User: The target is a PadR family transcriptional regulator from Microbacteriaceae: MSVRMSILAMVSRHPGYGYLLRAEFDRRTGATSPLNVGQVYKTLDTLERDGLVTRSEQTDADGHVFYEATAAGHAAVAEWLTTAEETSTPSRSDLAVKVAVASTLPGVDIERMLQAQRQAALARLHRLTRETPTEGPGLGPRLVADAILFEAETELRWLDHVEQRIRTACATGTALEVAFDIDPPRRGRPRRTDKPEASEASD
The starting minibinder is: SYEKFKGLPFTEALRIKLLRGFFYGDEVLSDIENELIELFFRKLFEKYGSDNFDFDFDDDDEEEQEKFQKMMTSLFMEFLARVQ

A model of the two together, with the target as the first chain:
Amino acid sequence: MSVRMSILAMVSRHPGYGYLLRAEFDRRTGATSPLNVGQVYKTLDTLERDGLVTRSEQTDADGHVFYEATAAGHAAVAEWLTTAEETSTPSRSDLAVKVAVASTLPGVDIERMLQAQRQAALARLHRLTRETPTEGPGLGPRLVADAILFEAETELRWLDHVEQRIRTACATGTALEVAFDIDPPRRGRPRRTDKPEASEASD
Amino acid sequence: SYEKFKGLPFTEALRIKLLRGFFYGDEVLSDIENELIELFFRKLFEKYGSDNFDFDFDDDDEEEQEKFQKMMTSLFMEFLARVQ
């Protein structure tokens, strides 16, 4: 889910193709495990079938088929950025990836996103407090409840840290937004994009 | 039509470079090399459906990762043979 929405969010700001989007995702998240290129192309294929992106019928000067977000794609990204993530325990937190990507996008109200996430974490804490039995459950159920409490407290501390880092960066003029590392695909180009062939193409 | 790519030197070194860029992202690929990889995935998904490929592995399942890499390498080599 987090990779899917991250790809869509990046495409919503700049048209792109699979290898470019993979490189941009890795650059923006600092991922120690590079995103698989096949996963990106599969993600783009499913996003297109779901009507969230569309492919250009024409290619750019280099023959790349680029994707861009539809109106539904833009709406899905806007909703994703304001909706709290489920924090069931996936390795390599989807939340951290979401925050990292969102912090690099132009025009994102990241403080609003962080506030929504903070409120979800507080709601989990309040629910846990209300639902903890007073009858003294055994050690196992108590340890599970403790894990949920620690995860929520850790998330709140991390969100405080992120908010402080972003505020400091803004106050010192540090750029947060990351531009794409290549020129955007060109639109409306004549059918000549099908003409270029290597003059020395024979073996 | 694969005419655009027939100028590429389909040596063993190029095949290795493309596979490293494809699986690991540790190669700088030219625009035409990137286009070739893009075409591969487009043709692959047209033929087999993207739902039939699972790129999500458990981090500790090395056997599954090896099987997947062997399958994808085989499919990619068959694709390259058609491009030549």

Model: Every structure and outcome here reflects a computed view of the interface, not a laboratory measurement.

User: Is the binder mutant L8->K a poorer binder than the starting design?

Model: No, it is predicted to be equivalent. Neither leucine nor lysine at this loop position keeps in contact with the target, so the starting design remains our reference.

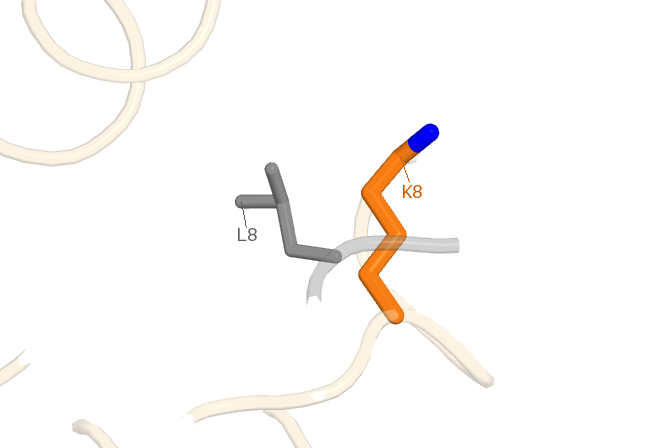
L8->K is shown with the old side chain gray and the new one orange; target residues, blue when drawn, are too distant to appear. Only one of the repeated predictions is pictured each time, with dashes for its possible hydrogen bonds; the discussion ignores those that don't recur across predictions.

User: Explain briefly how E38->W changes binding.

Model: It erodes predicted binding, so the glutamate stays. Binder E38, in helix 2, rests against target Y41. An indole may be too bulky there, but the mutant cannot be placed reliably, leaving the cause uncertain.

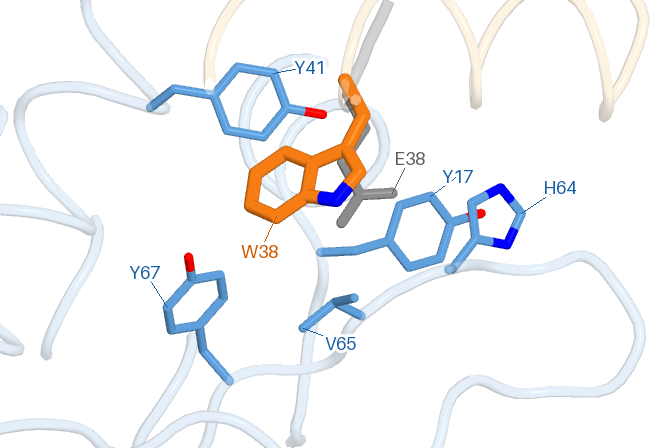
E38->W is shown with target Y17, Y41, H64, V65 and Y67.

User: Is Y24->I an upgrade or a downgrade?

Model: Neither; it is a predicted sideways move and is not kept. The helix 1 tyrosine has no lasting target contact, and isoleucine only grazes target R22 and P34.

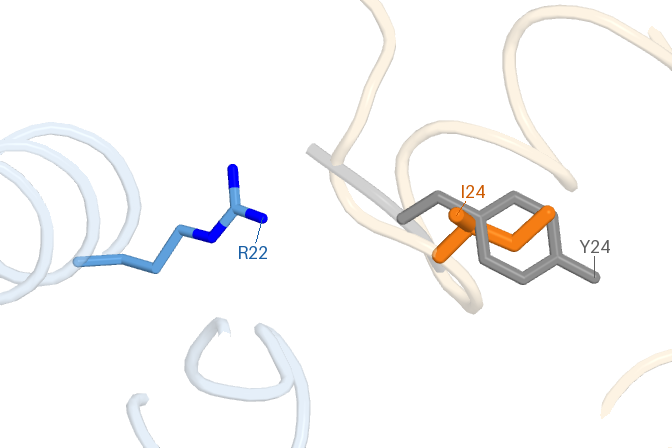
Y24->I is shown with target R22.

User: My colleague thinks E35->V binds more poorly than the reference. Is that true?

Model: No, it is predicted to bind more strongly and becomes the reference. In helix 2, binder E35 lies against target D62 and H64, putting acid beside acid. Valine contacts target G63 and H64, while binder E38 gains hydrogen bonds to target H64 and the V65 backbone. Relief of charge repulsion may contribute, as may the closer fit of the neighboring glutamate.

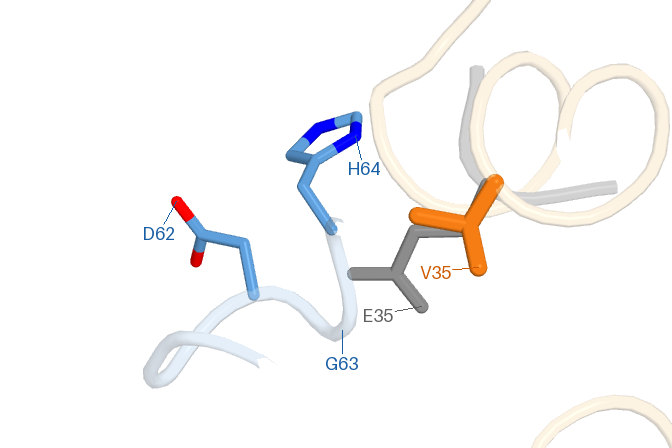
E35->V is shown with target D62, G63 and H64.

User: Any binding penalty from E38->D?

Model: None predicted, and no bonus either, so E38 stays. The glutamate touches target Y17 and hydrogen-bonds to Y41, H64 and the V65 backbone; the shorter aspartate merely rests on Y41. New contacts may compensate, as binder E27 and L29 meet target Y19 and binder N34 meets target Y17.

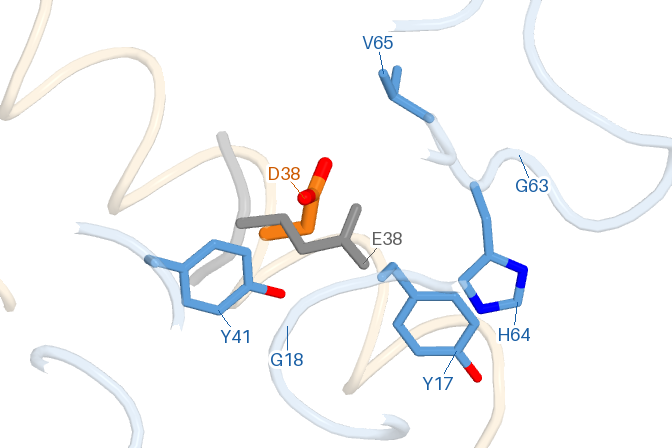
E38->D is shown with target Y17, Y41, H64 and V65.

User: Is the S50->H mutant a poorer binder than the reference?

Model: Yes, far poorer by prediction, and it is dropped. Binder S50 sits in a loop, tucked against target D45 and hydrogen-bonded to it. A ring may not fit where the small hydroxyl does, though the mutant has no dependable modelled arrangement to confirm this.

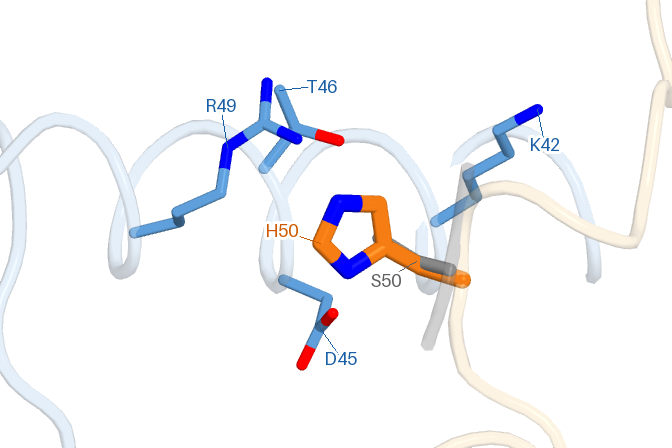
S50->H is shown with target K42, D45, T46 and R49.

User: How does N34->Q change binding?

Model: It boosts predicted binding, giving a new reference. In helix 2, asparagine contacts target Y19, while glutamine also reaches target H64, plausibly through its extra length. Binder L29 and I37 settle against target Y19 too, and binder E38 gains packing with target V65 but loses its hydrogen bond to H64.

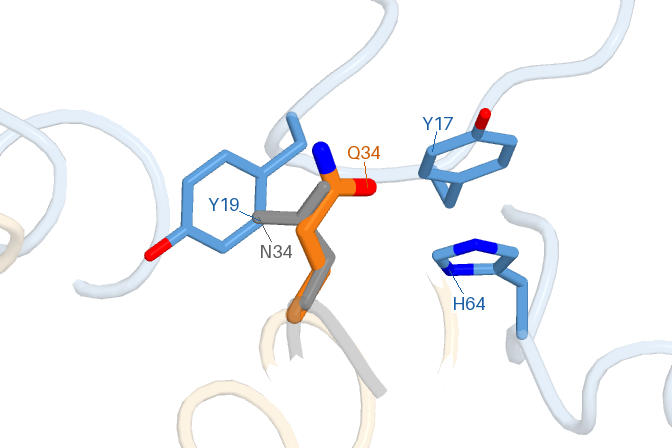
N34->Q is shown with target Y17, Y19 and H64.

User: For binding, is F57->Y an upgrade or a downgrade?

Model: Neither, as modelled, so the reference holds. This loop phenylalanine only brushes target N36, and tyrosine finds no steady partner for its added hydroxyl.

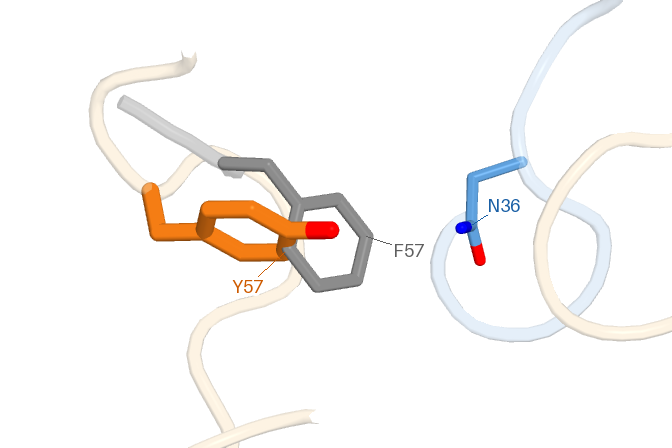
F57->Y is shown with target N36.

User: My colleague expects F45->Y to weaken binding. What is your opinion?

Model: Predicted binding is comparable, and F45 stays. Either ring on helix 2 lies against target Y41, K42 and D45. Tyrosine adds a hydrogen bond to the target G38 backbone, and binder F55 picks up target N36. The cost of stripping water from the hydroxyl may cancel the gain.

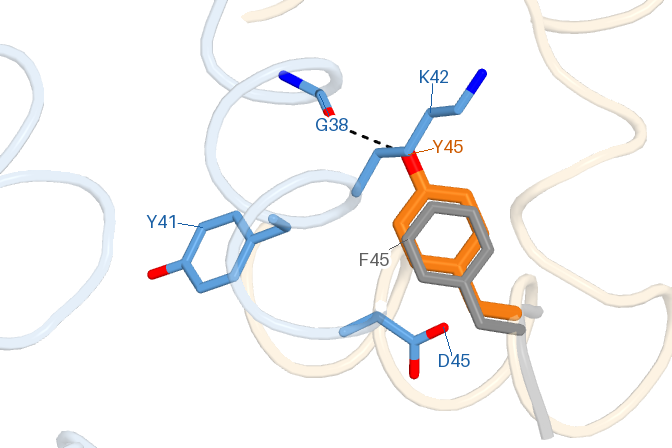
F45->Y is shown with target G38, Y41, K42 and D45.

User: Any binding penalty from Q34->Y?

Model: Yes, a large predicted penalty, so glutamine remains. Tyrosine keeps the contact with target Y19 but loses H64. Binder L29 also leaves target Y19, and binder E38 gives up target V65 while gaining hydrogen bonds to Y41 and H64. A rigid ring seems less able than a slim, flexible amide to span this site.

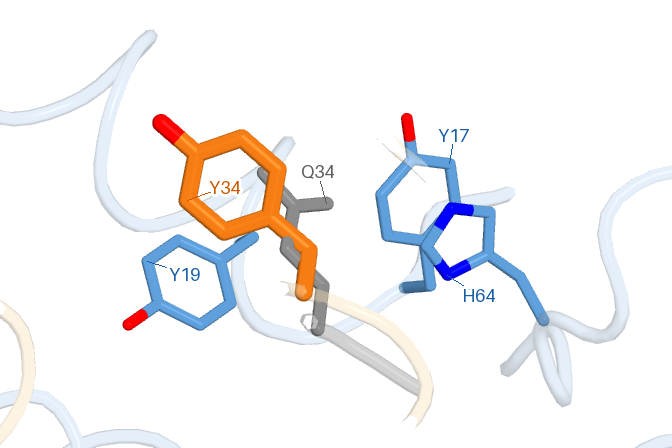
Q34->Y is shown with target Y17, Y19 and H64.

User: Is G21->Y a poorer binder than the reference?

Model: No, it is a better one by prediction and takes over as the reference. Glycine in helix 1 scarcely reaches target V37, whereas tyrosine lies against both V37 and Y19, probably filling empty space. The binder L29 backbone gains a hydrogen bond to target Y19, and binder I37 shifts from target Y19 to Y41.

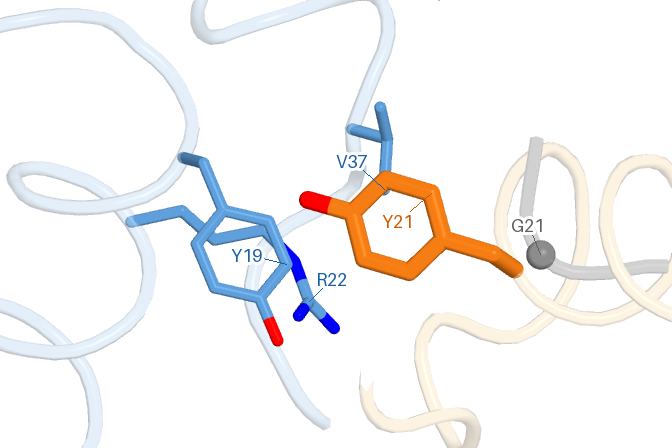
G21->Y is shown with target Y19, R22 and V37.

User: Explain briefly what F55->W does to binding.

Model: It leaves predicted binding as is, so F55 stays. This loop ring already covers target G38, Q39 and K42. Tryptophan extends to target N36 as well, so there appears to be room for a larger ring but little reward.

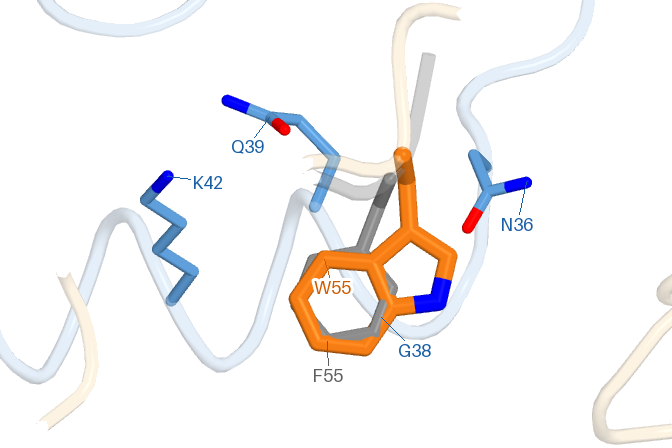
F55->W is shown with target N36, G38, Q39 and K42.

User: Would K4->R be an upgrade or a downgrade?

Model: A sideways move in the predictions, and it is not adopted. The loop lysine skims target G63 and arginine leans on it more fully, but the charge is unchanged and the contact looks peripheral.

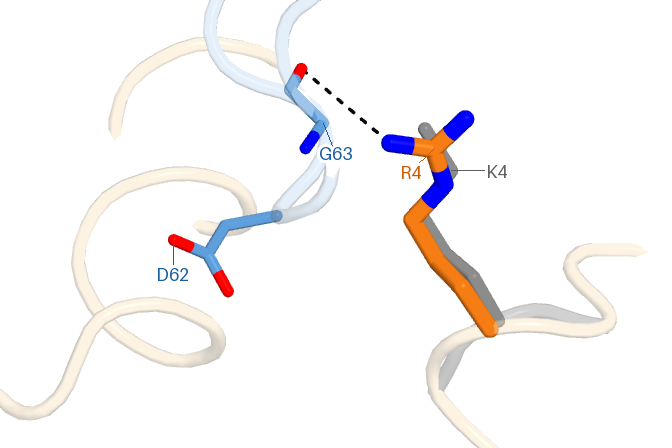
K4->R is shown with target D62 and G63.

User: Is it true, as my colleague thinks, that F55->H binds more poorly?

Model: Yes, the prediction agrees, and phenylalanine is retained. Histidine still touches target G38 and hydrogen-bonds to N36, but lets go of Q39 and K42. The binder F53 backbone also loses its hydrogen bond to target K42. A smaller, more polar ring apparently seats this loop less well than phenylalanine or tryptophan.

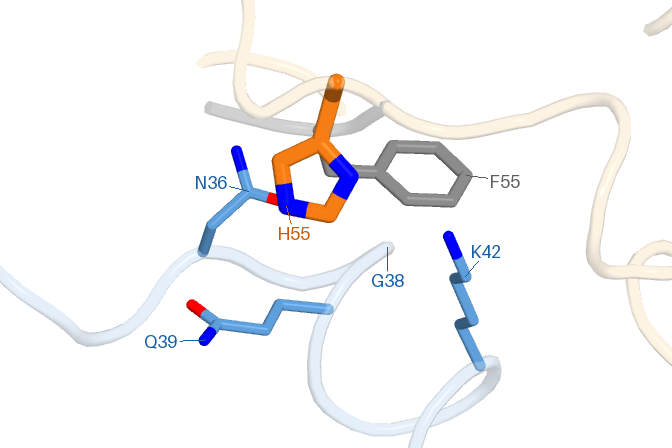
F55->H is shown with target N36, G38, Q39 and K42.

User: Does F22->G carry any binding penalty?

Model: Yes, a predicted penalty, so F22 stays. The phenylalanine hardly meets target V37, and glycine makes a backbone hydrogen bond to target Y19, so the direct contacts do not explain it. Glycine may loosen helix 1 or its packing within the binder. Consistent with a rearrangement, binder L29 loses its hydrogen bond to target Y19, and binder I37 moves from target Y41 back to Y19.

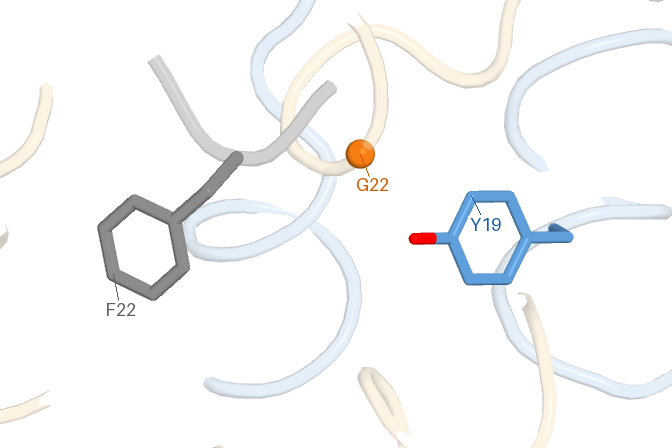
F22->G is shown with target Y19.

User: Is the F57->D mutant a poorer binder than the reference?

Model: No, it is computed to be equivalent, and the reference is unchanged. Aspartate gives up a faint touch on target N36, while binder D56 comes against target Q39. As with tyrosine, the side chain here seems to matter little.

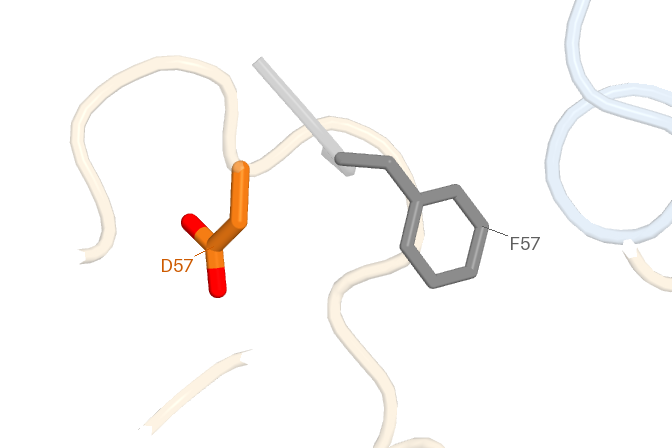
F57->D is shown with the old binder overlaid on the new pose and no target residue near enough to draw.

User: How, in brief, does D31->N change binding?

Model: Predicted binding is about the same, so D31 stays. This helix 2 aspartate contacts target H64 and the similarly charged D62. Asparagine removes that repulsion and still touches D62, but loses H64, which binder Q34 now lies against. These effects may offset one another.

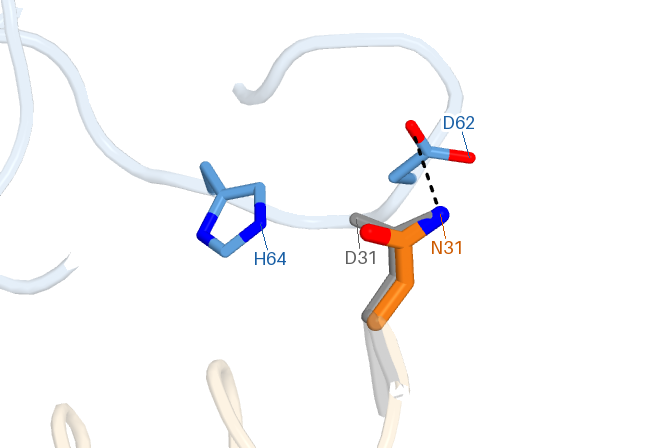
D31->N is shown with target D62 and H64.

User: Is Y21->I an upgrade or a downgrade?

Model: A steep predicted downgrade, so tyrosine stays. Isoleucine holds target V37 but loses Y19. Binder L29 loses its hydrogen bond to target Y19, and binder D31 and I37 part from target H64 and Y41, respectively. New hydrogen bonds from binder K4, F22 and E27 evidently do not compensate. Like glycine, isoleucine probably lacks the reach to bridge target V37 and Y19.

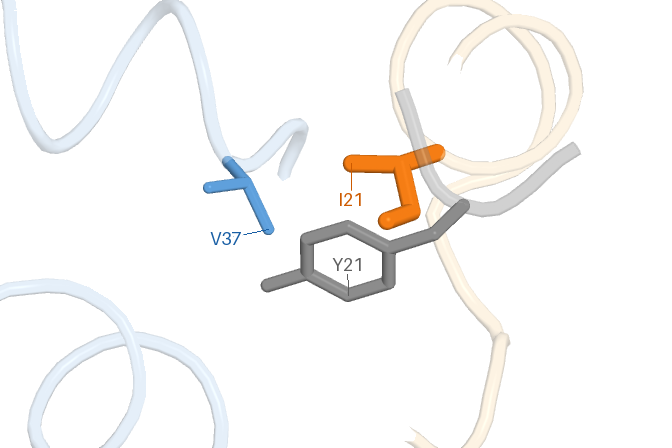
Y21->I is shown with target V37, with the old binder overlaid on the new pose.

User: Which design ranks best overall?

Model: The one carrying G21->Y + N34->Q + E35->V. It is predicted to bind far better than the start, with a confidently modelled interface.

Its sequence is: SYEKFKGLPFTEALRIKLLRYFFYGDEVLSDIEQVLIELFFRKLFEKYGSDNFDFDFDDDDEEEQEKFQKMMTSLFMEFLARVQ

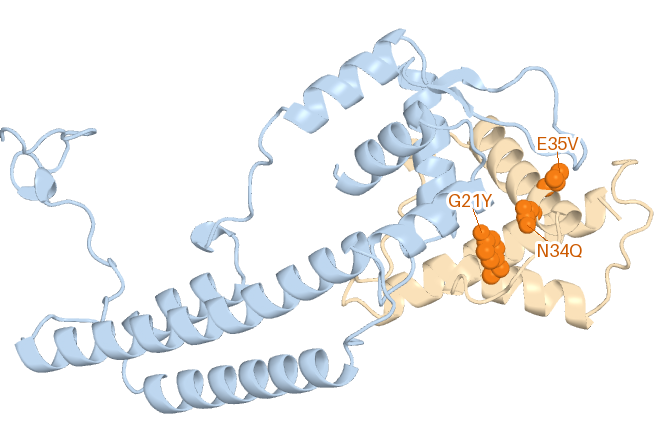
The whole complex is shown with the target pale blue, the binder pale orange and side chains that differ from the start as orange spheres.

User: What does this target want from a binder?

Model: The predictions favor tyrosine at binder position 21 to bridge target Y19 and V37, glutamine at 34 to link target Y19 and H64, and valine over glutamate at 35, near target D62. Along helix 2, binder I37, an acidic residue at 38 and aromatic rings at 41 and 45 gather around target Y41, although 37 and 41 are not varied here. In the following loop, binder S50 hydrogen-bonds to target D45, binder D51 forms a salt bridge with target R49, and phenylalanine or tryptophan at 55 covers target G38, Q39 and K42.

On the binder, the predictions disfavor bulky rings at 34 and 38, histidine at 50 or 55, glycine or isoleucine at 21, and glycine at 22. The swaps at 4, 8, 24, 31 and 57 make little difference. Overall, they favor side chains sized to join neighboring target residues, while an extra hydrogen bond or the removal of a like charge is not always enough.